# Minibinder variants against NAD(P)H-dependent FMN reductase

The target was the NAD(P)H-dependent FMN reductase from Salinimicrobium.

Target sequence: MNKILAFAGSNSPTSINHQLILNVSQRISEHEVEVLKMSEMEIPMFSIVREKEGAPQVVKELYEKIRNSKSLIISVNENNRMVSAYFKNIIDWLSRIERKFLQDKKILLMSTSPGRHGGAAALEYSKFIFTRFGGVVVESFSLPQFYENFDLEKGTIKNEVFELGVVEVVTSFSQQIKE

Starting binder: LNIRFNKEEREELKRIALAIMKALPKAYYASGGNEEAEATLREIARDTGAFREELERQAREDQ

Predicted structure:
């Protein structure tokens, strides 16, 4: 049994990437999953002046949760073919606390969006960047057309292609983190 | 499906099913919103998933 930290890279209280996190996390019974709701975390914009005053307590707490977890599930939203400014700000803060803040973390990386691309550009960018911070993206999953393919009332994927895909990815991830 | 598979056969068939599972999202994306293609790919996904579950069921019965 391993400790998994799961969160969306979005501060929106209606984050669709958070909904995907909830769906995927409940599929994992072999490991302890802690889900963070990032909309409840107010993280100030990174700046050198604020860093000199000390990292915000919420950022220090997030770093400790990451450090104490063997693996992560992260779902990123896409703005302008990149991760959100919110998530980038988190990365900026964390990298000042510890340059390799993802060292040896096995990561299930996901994305979803309302459009046909499902956040694929942000997902590919995140694969590259997480490696530079020491992480290993061992599985990835993208859910396109969120409102067509996800049932918000039930919290379920309603397209058999993507349901089958997520089952495979979660099974593989759960097996790989045992090692 | 009333055919019984041994362990070696089940592992090979799981590998084939995995290849199909990995190809389906790519084909869905490539279909560009064509409703007939999407419906066909969803049917293939249902059948592939059912077959995979049957392989797992037979593996449990052998224990």
């Amino acid at each position: 049994m391993n400790k998994i930290l799961a969160f969306a890279g979005s501060n929106s209280p209606t984050s669709i990437n958070h909904q995907l996190i909830l769906n995927v996390s409940q599929r994992i019974s072999e490991h302890e999953v802690e889900v963070l709701k990032m909309s409840e975390m107010e993280i100030p914009m990174f700046s050198i002046v604020r860093e000199k005053e000390g990292a915000p307590q919420v950022v220090k707490e997030l770093y400790e949760k990451i450090r104490n977890s063997k693996s992560l599930i992260i779902s990123v939203n896409e703005n302008n073919r990149m991760v959100s400014a919110y998530f980038k700000n988190i990365i900026d803060w964390l990298s000042r606390i510890e340059r390799k803040f993802l060292q040896d973390k096995k990561i299930l990386l996901m994305s979803t969006s309302p459009g046909r691309h499902g956040g694929a550009a942000a997902l590919e960018y995140s694969k590259f960047i997480f490696t530079r911070f020491g992480g290993v993206v061992v599985e990835s999953f993208s859910l396109p057309q969120f409102y067509e393919n996800f049932d918000l009332e039930k919290g379920t994927i309603k397209n058999e292609v993507f349901e089958l895909g997520v089952v495979e990815v979660v099974t593989s991830f759960s097996q790989q983190i045992k090692e | 499906l009333n055919i019984r598979f041994n362990k070696e056969e089940r592992e090979e068939l799981k590998r084939i099913a995995l290849a199909i599972m990995k190809a389906l999202p790519k084909a869905y994306y490539a279909s560009g919103g064509n409703e007939e293609a999407e419906a066909t790919l969803r049917e293939i996904a249902r059948d592939t998933g059912a077959f995979r579950e049957e392989l797992e069921r037979q593996a449990r019965e052998d224990q």

All structures and binding changes here were computed rather than measured.

## Around target Arg116, Glu160 and Val161

Round 1 altered the binder's loop residue Gly33, which grazed target Arg116, and Leu41 in helix 2, which grazed target Val161. The variant evaluated was p.Gly33Lys + p.Leu41Asn, and it was predicted to bind more loosely than the starting design, which remained the baseline. It could not be placed reliably on the target, and neither substitution could be blamed alone.

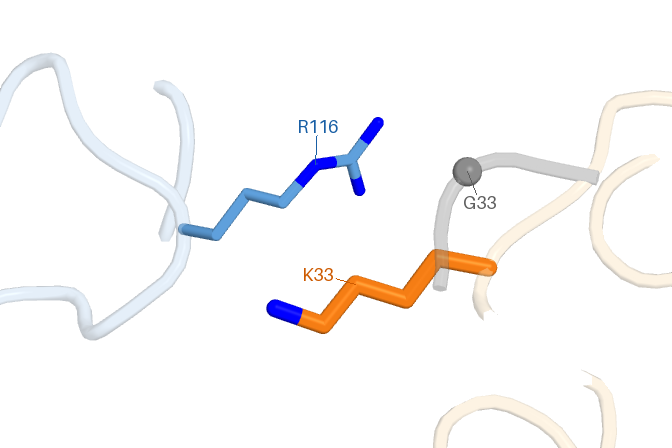
The p.Gly33Lys variant is laid onto the earlier pose near target Arg116, with the old side chain gray, the new one orange and the target residue blue. The close-ups each come from a single predicted structure, whose polar contacts are dashed; the text follows the consensus of the predictions, so the two can differ.

In round 2, p.Arg42Ala shortened a helix 2 side chain that lay against target Asn159 and Glu160 and formed a salt bridge with the latter. The substitution was predicted to be unfavorable for binding. No dependable bound arrangement emerged, probably because alanine offered neither the charge nor the reach of arginine.

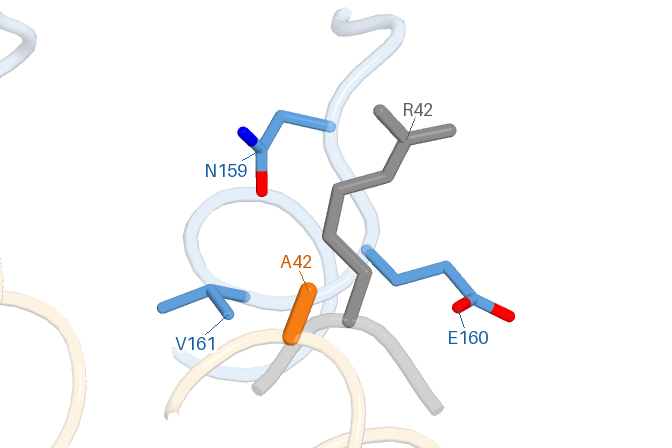
The site of p.Arg42Ala is shown with target Asn159, Glu160 and Val161.

Round 3 examined p.Leu24Ile in helix 1, where leucine brushed target Val161 and Leu164. The computed result was a loss of binding relative to the baseline, with the binder's placement left uncertain. Such light contacts did not explain the loss.

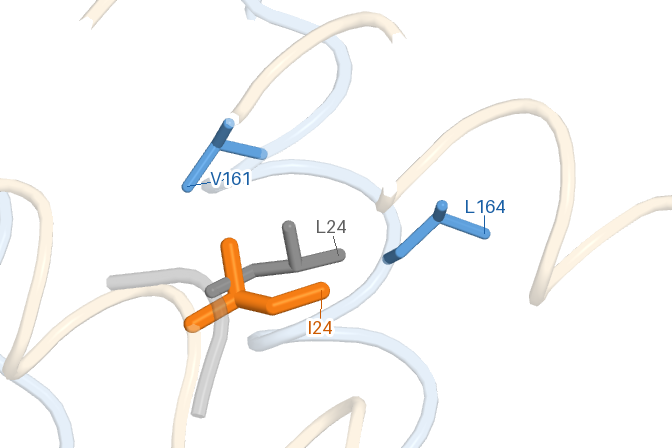
The site of p.Leu24Ile is shown with target Val161 and Leu164.

Binder Arg46, in helix 2, rested on target Glu160 and gave it a second salt bridge. Round 4 evaluated p.Arg46Glu, and the resulting binder was modelled as looser than the baseline. No reliable complex was obtained, plausibly because the two carboxylates repelled each other. The starting design was still the baseline.

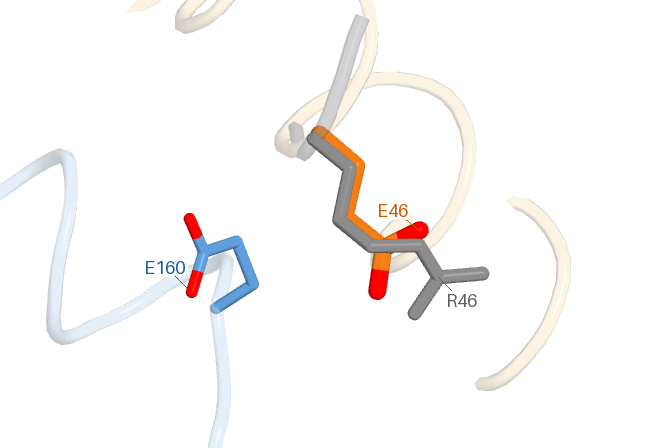
The site of p.Arg46Glu is shown with target Glu160.

## Along the target helix, from Phe162 to Thr171

In round 5, p.Met21Ala trimmed a helix 1 residue that lay against target Leu164 and Glu168. It was predicted to be favorable for binding and entered the baseline. Alanine kept both contacts, suggesting that methionine's extra bulk had hindered a close approach of the helices.

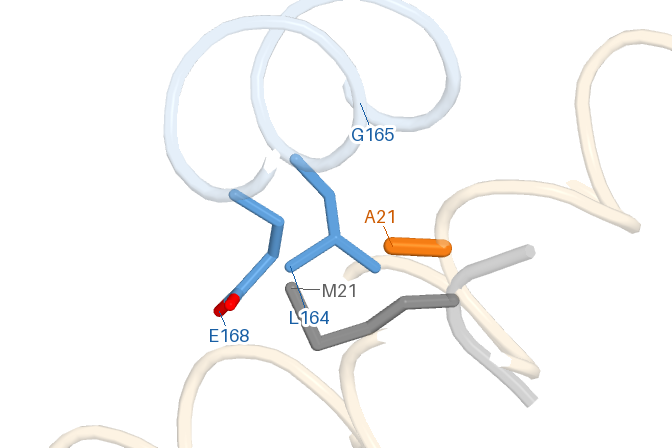
The site of p.Met21Ala is shown with target Leu164, Gly165 and Glu168.

Round 6 examined p.Pro25Val + p.Gly49Ala. Binder Pro25 in helix 1 contacted target Val161 and Phe162, while Gly49 in helix 2 only skimmed target Leu164. The result was a large predicted gain in binding, and both substitutions were carried forward.

Val25 sat against target Phe162, and Ala49 still hardly reached Leu164. Binder Tyr29 exchanged its hydrogen bond to target His117 for hydrogen bonds to Ser142, including its backbone, and gained packing against Pro144. Proline and glycine both tend to destabilize helices, so their replacement may have steadied the binder, although their separate contributions were unknown.

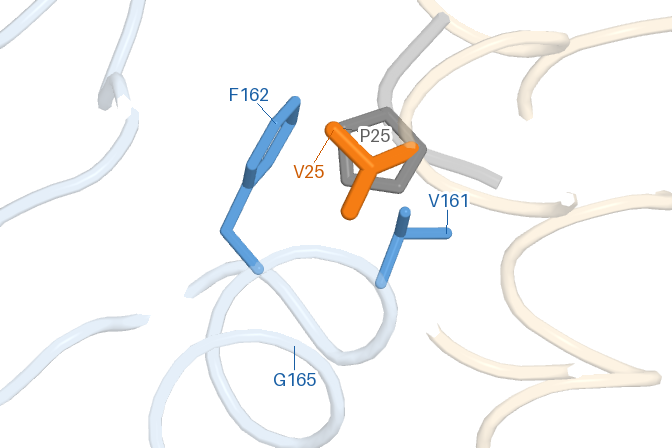
The site of p.Pro25Val is shown with target Val161, Phe162 and Gly165.

Round 7 evaluated p.Ala17Lys in helix 1, where alanine made only glancing contact with target Glu168. The variant was expected to bind about as tightly as the baseline and was not kept. Lysine packed against Glu168 and formed a salt bridge, whose benefit may have been offset by the cost of desolvating and ordering a flexible side chain.

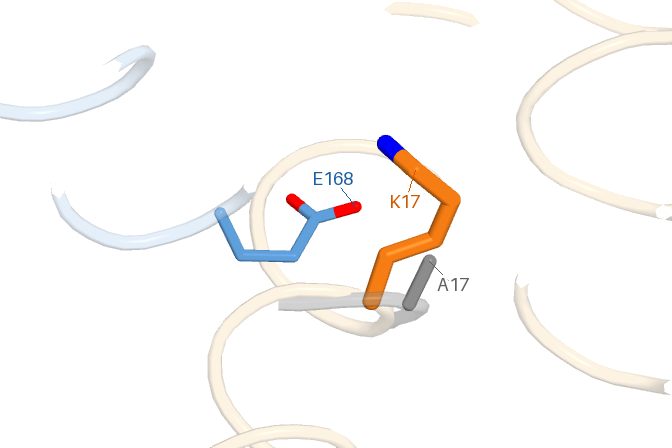
The site of p.Ala17Lys is shown with target Glu168.

In round 8, p.Arg52Tyr replaced a helix 2 arginine that formed a salt bridge with target Glu168 and a hydrogen bond with Thr171. It was computed to be favorable for binding and joined the baseline. Tyr52 lay against target Val167. Binder Lys22 now packed and paired with target Glu168, binder Leu18 reached target Thr171, and binder Ala45 lost contact with target Leu164. The likely advantage was added hydrophobic packing while Glu168 still had a positive partner.

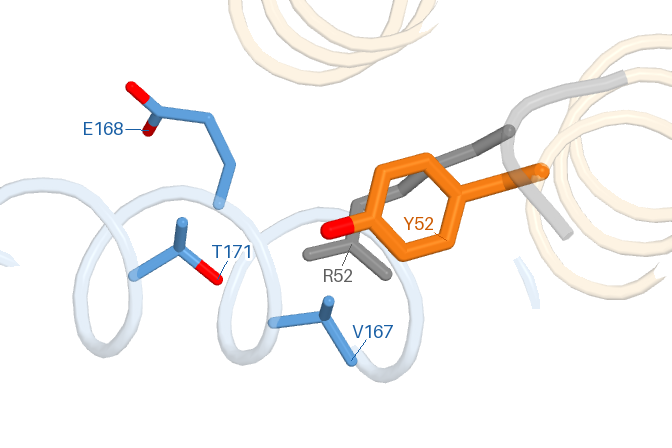
The site of p.Arg52Tyr is shown with target Val167, Glu168 and Thr171.

## The packing face and its neighboring loop and strand

Round 9 examined p.Tyr28Ile in helix 1. The tyrosine hydrogen-bonded to target Asn159 and packed against Asn159, Val161 and Phe162. The result was a large predicted loss of binding relative to the baseline. Isoleucine retained Val161 and Phe162 but lost Asn159. Binder Val25 also parted from target Phe162, and binder Tyr29 lost a hydrogen bond to target Ser142. The long, hydroxyl-tipped ring had probably helped seat this whole stretch, and it stayed.

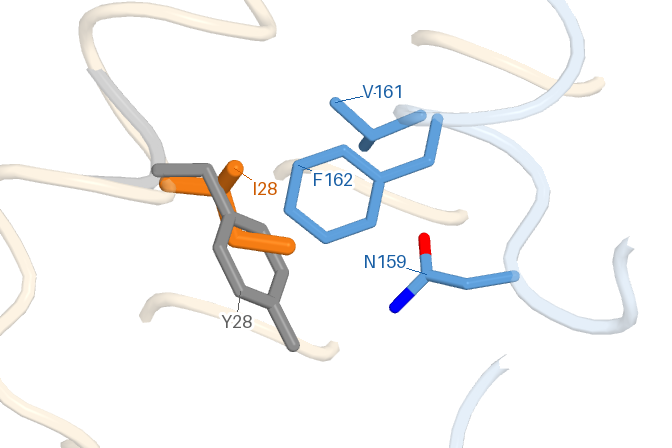
The site of p.Tyr28Ile is shown with target Asn159, Val161 and Phe162.

Binder Leu18, in helix 1, contacted target Glu168 and Thr171. Round 10 evaluated p.Leu18Met, which gave a binder modelled as about as tight as the baseline. Methionine kept only Glu168, and packing was also lost between binder Arg42 and target Glu160 and between binder Tyr52 and target Val167. These losses did not explain the even outcome. Leucine was retained.

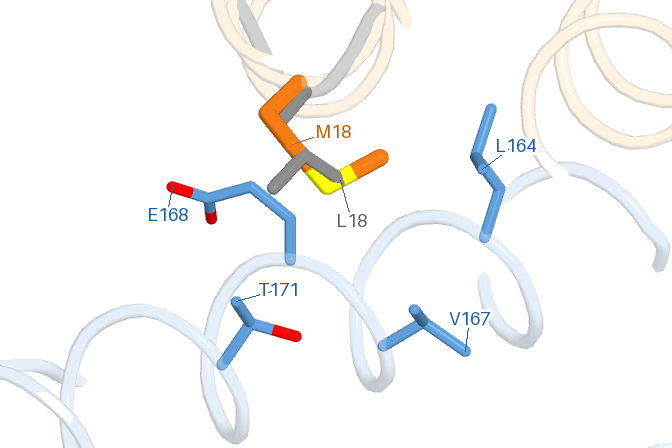
The site of p.Leu18Met is shown with target Leu164, Val167, Glu168 and Thr171.

In round 11, p.Ala49Met lengthened a helix 2 residue that scarcely met target Leu164. It was predicted to be neutral for binding and was not adopted. Methionine reached target Glu163, Leu164 and Val167, so there was apparently room for it, but the added packing may only have repaid the cost of immobilizing it.

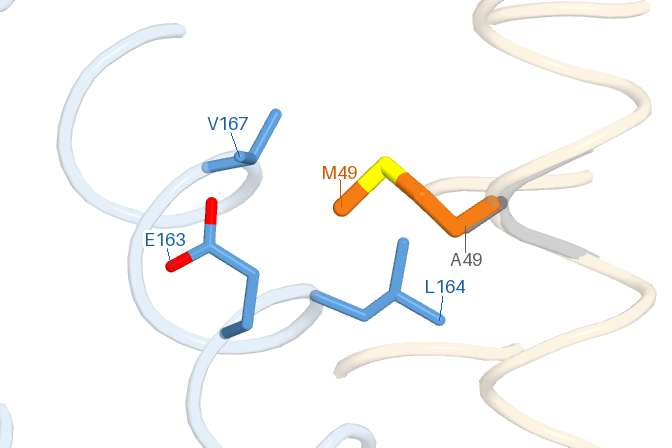
The site of p.Ala49Met is shown with target Glu163, Leu164 and Val167.

Round 12 examined p.Tyr29Met + p.Ser31Thr in helix 1. Tyr29 contacted target His117, Pro144 and Phe162 and hydrogen-bonded to Ser142, whereas binder Ser31 had no consistent target partner. Predicted binding was roughly at parity with the baseline, which stood. Met29 kept only Pro144 and Phe162, and Thr31 likewise found no steady partner. Nonpolar packing may therefore have mattered more at position 29 than hydrogen bonding, though the paired substitution left this uncertain.

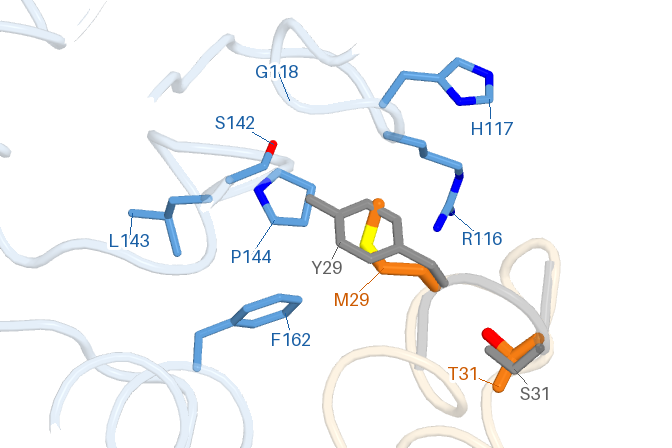
The sites of p.Tyr29Met + p.Ser31Thr are shown with target Arg116, His117, Gly118, Ser142, Leu143, Pro144 and Phe162.

Binder Ala45, in helix 2, sat against target Glu160 and Val161. Round 13 evaluated p.Ala45Tyr, and the variant was predicted to bind far more loosely than the baseline. It had no trustworthy placement and was set aside. The ring most likely could not fit a space suited to a methyl group.

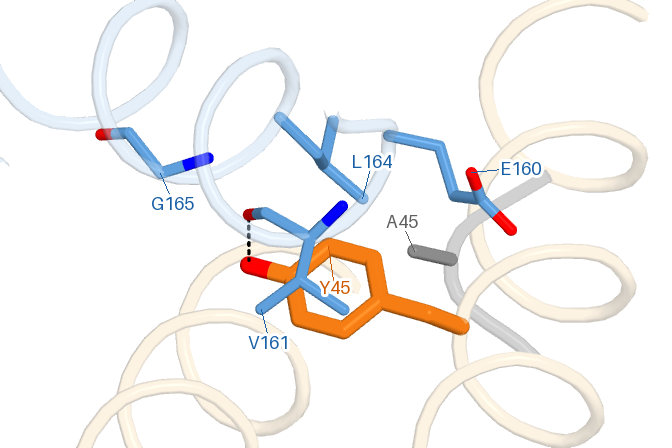
The site of p.Ala45Tyr is shown with target Glu160, Val161, Leu164 and Gly165.

In round 14, p.Val25Trp enlarged a helix 1 residue resting on target Phe162. It was computed to be strongly unfavorable for binding, so valine stayed. Tryptophan still contacted Phe162, and contacts alone did not account for the loss. Its bulk may have prevented the surrounding surfaces from fitting closely.

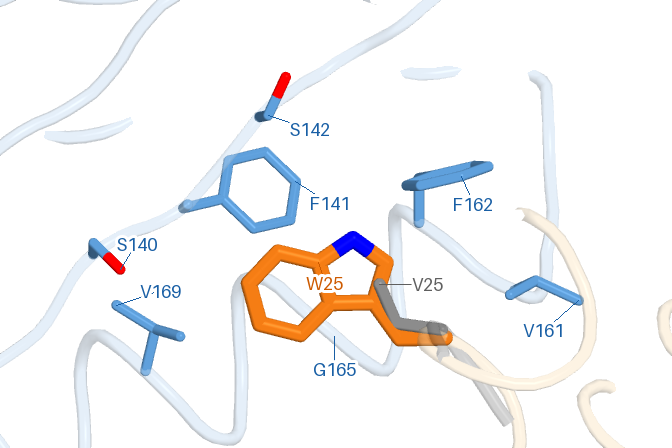
The site of p.Val25Trp is shown with target Ser140, Phe141, Ser142, Val161, Phe162, Gly165 and Val169.

## The charged residues of the site

Round 15 examined p.Gly33Trp + p.Arg46His. The binder's loop glycine lightly touched target Arg116, and its helix 2 arginine packed and formed a salt bridge with target Glu160. The result was a predicted loss of binding, leaving the baseline unchanged. Trp33 lay against target Arg116 and Gln145, but binder Glu38 lost its salt bridge to Arg116, and His46 only grazed Glu160. The lost ion pairs probably outweighed the new packing, although neither substitution was tested alone.

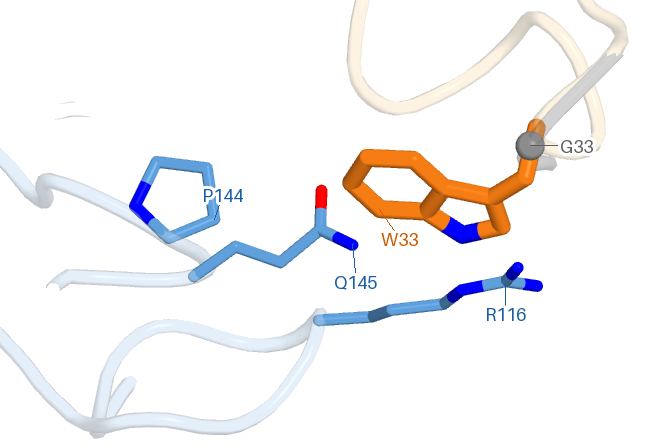
The site of p.Gly33Trp is shown with target Arg116, Pro144 and Gln145.

Binder Lys22, in helix 1, formed salt bridges with target Glu139 and Glu168 and packed against the latter. Round 16 evaluated p.Lys22Arg, and the variant was expected to bind about as tightly as the baseline. Arginine reproduced these contacts, suggesting that either positive side chain served. Lysine was retained.

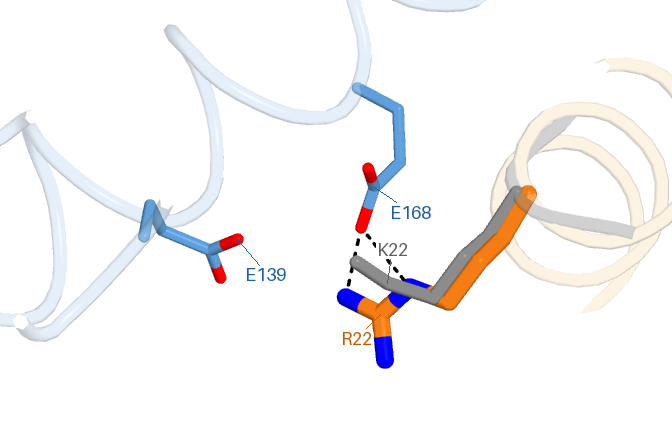
The site of p.Lys22Arg is shown with target Glu139 and Glu168.

## The interface as a whole

The best design carried p.Met21Ala + p.Pro25Val + p.Gly49Ala + p.Arg52Tyr. It was predicted to bind far better than the starting design, with a confidently modelled interface.

Final binder: LNIRFNKEEREELKRIALAIAKALVKAYYASGGNEEAEATLREIARDTAAFYEELERQAREDQ

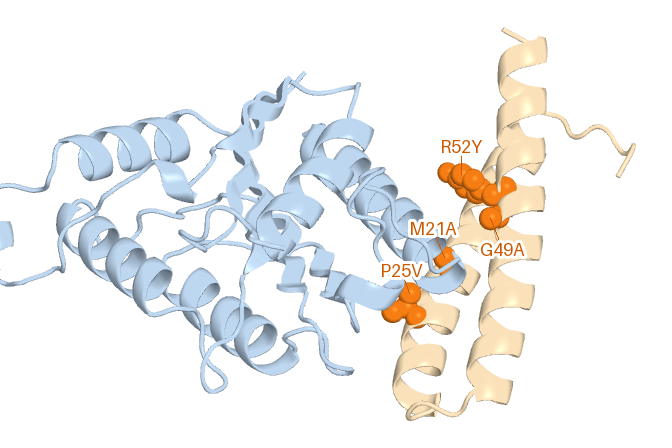
The whole final complex is shown with the target pale blue, the binder pale orange and the side chains that differ from the start as orange spheres.

The predictions favored two binder helices fitted closely against the target helix spanning Glu160 to Thr171. Compact binder residues suited this face: Ala21 against target Leu164 and Glu168, Val25 against Phe162, and Ala45 against Glu160 and Val161. Tyrosine was favored at binder position 28, where it reached target Asn159, and at 52, beside target Val167. The preferred charges were binder Arg42 and Arg46 for target Glu160, lysine or arginine at 22 for target Glu139 and Glu168, and possibly binder Glu38 for target Arg116.

Binder positions 17, 18, 29, 31 and 49 tolerated alternatives, but extra contacts did not by themselves improve predicted binding. The predictions argued against large aromatic residues at binder positions 25 and 45, isoleucine at 24 or 28, and removal or reversal of the positive charges facing target Glu160.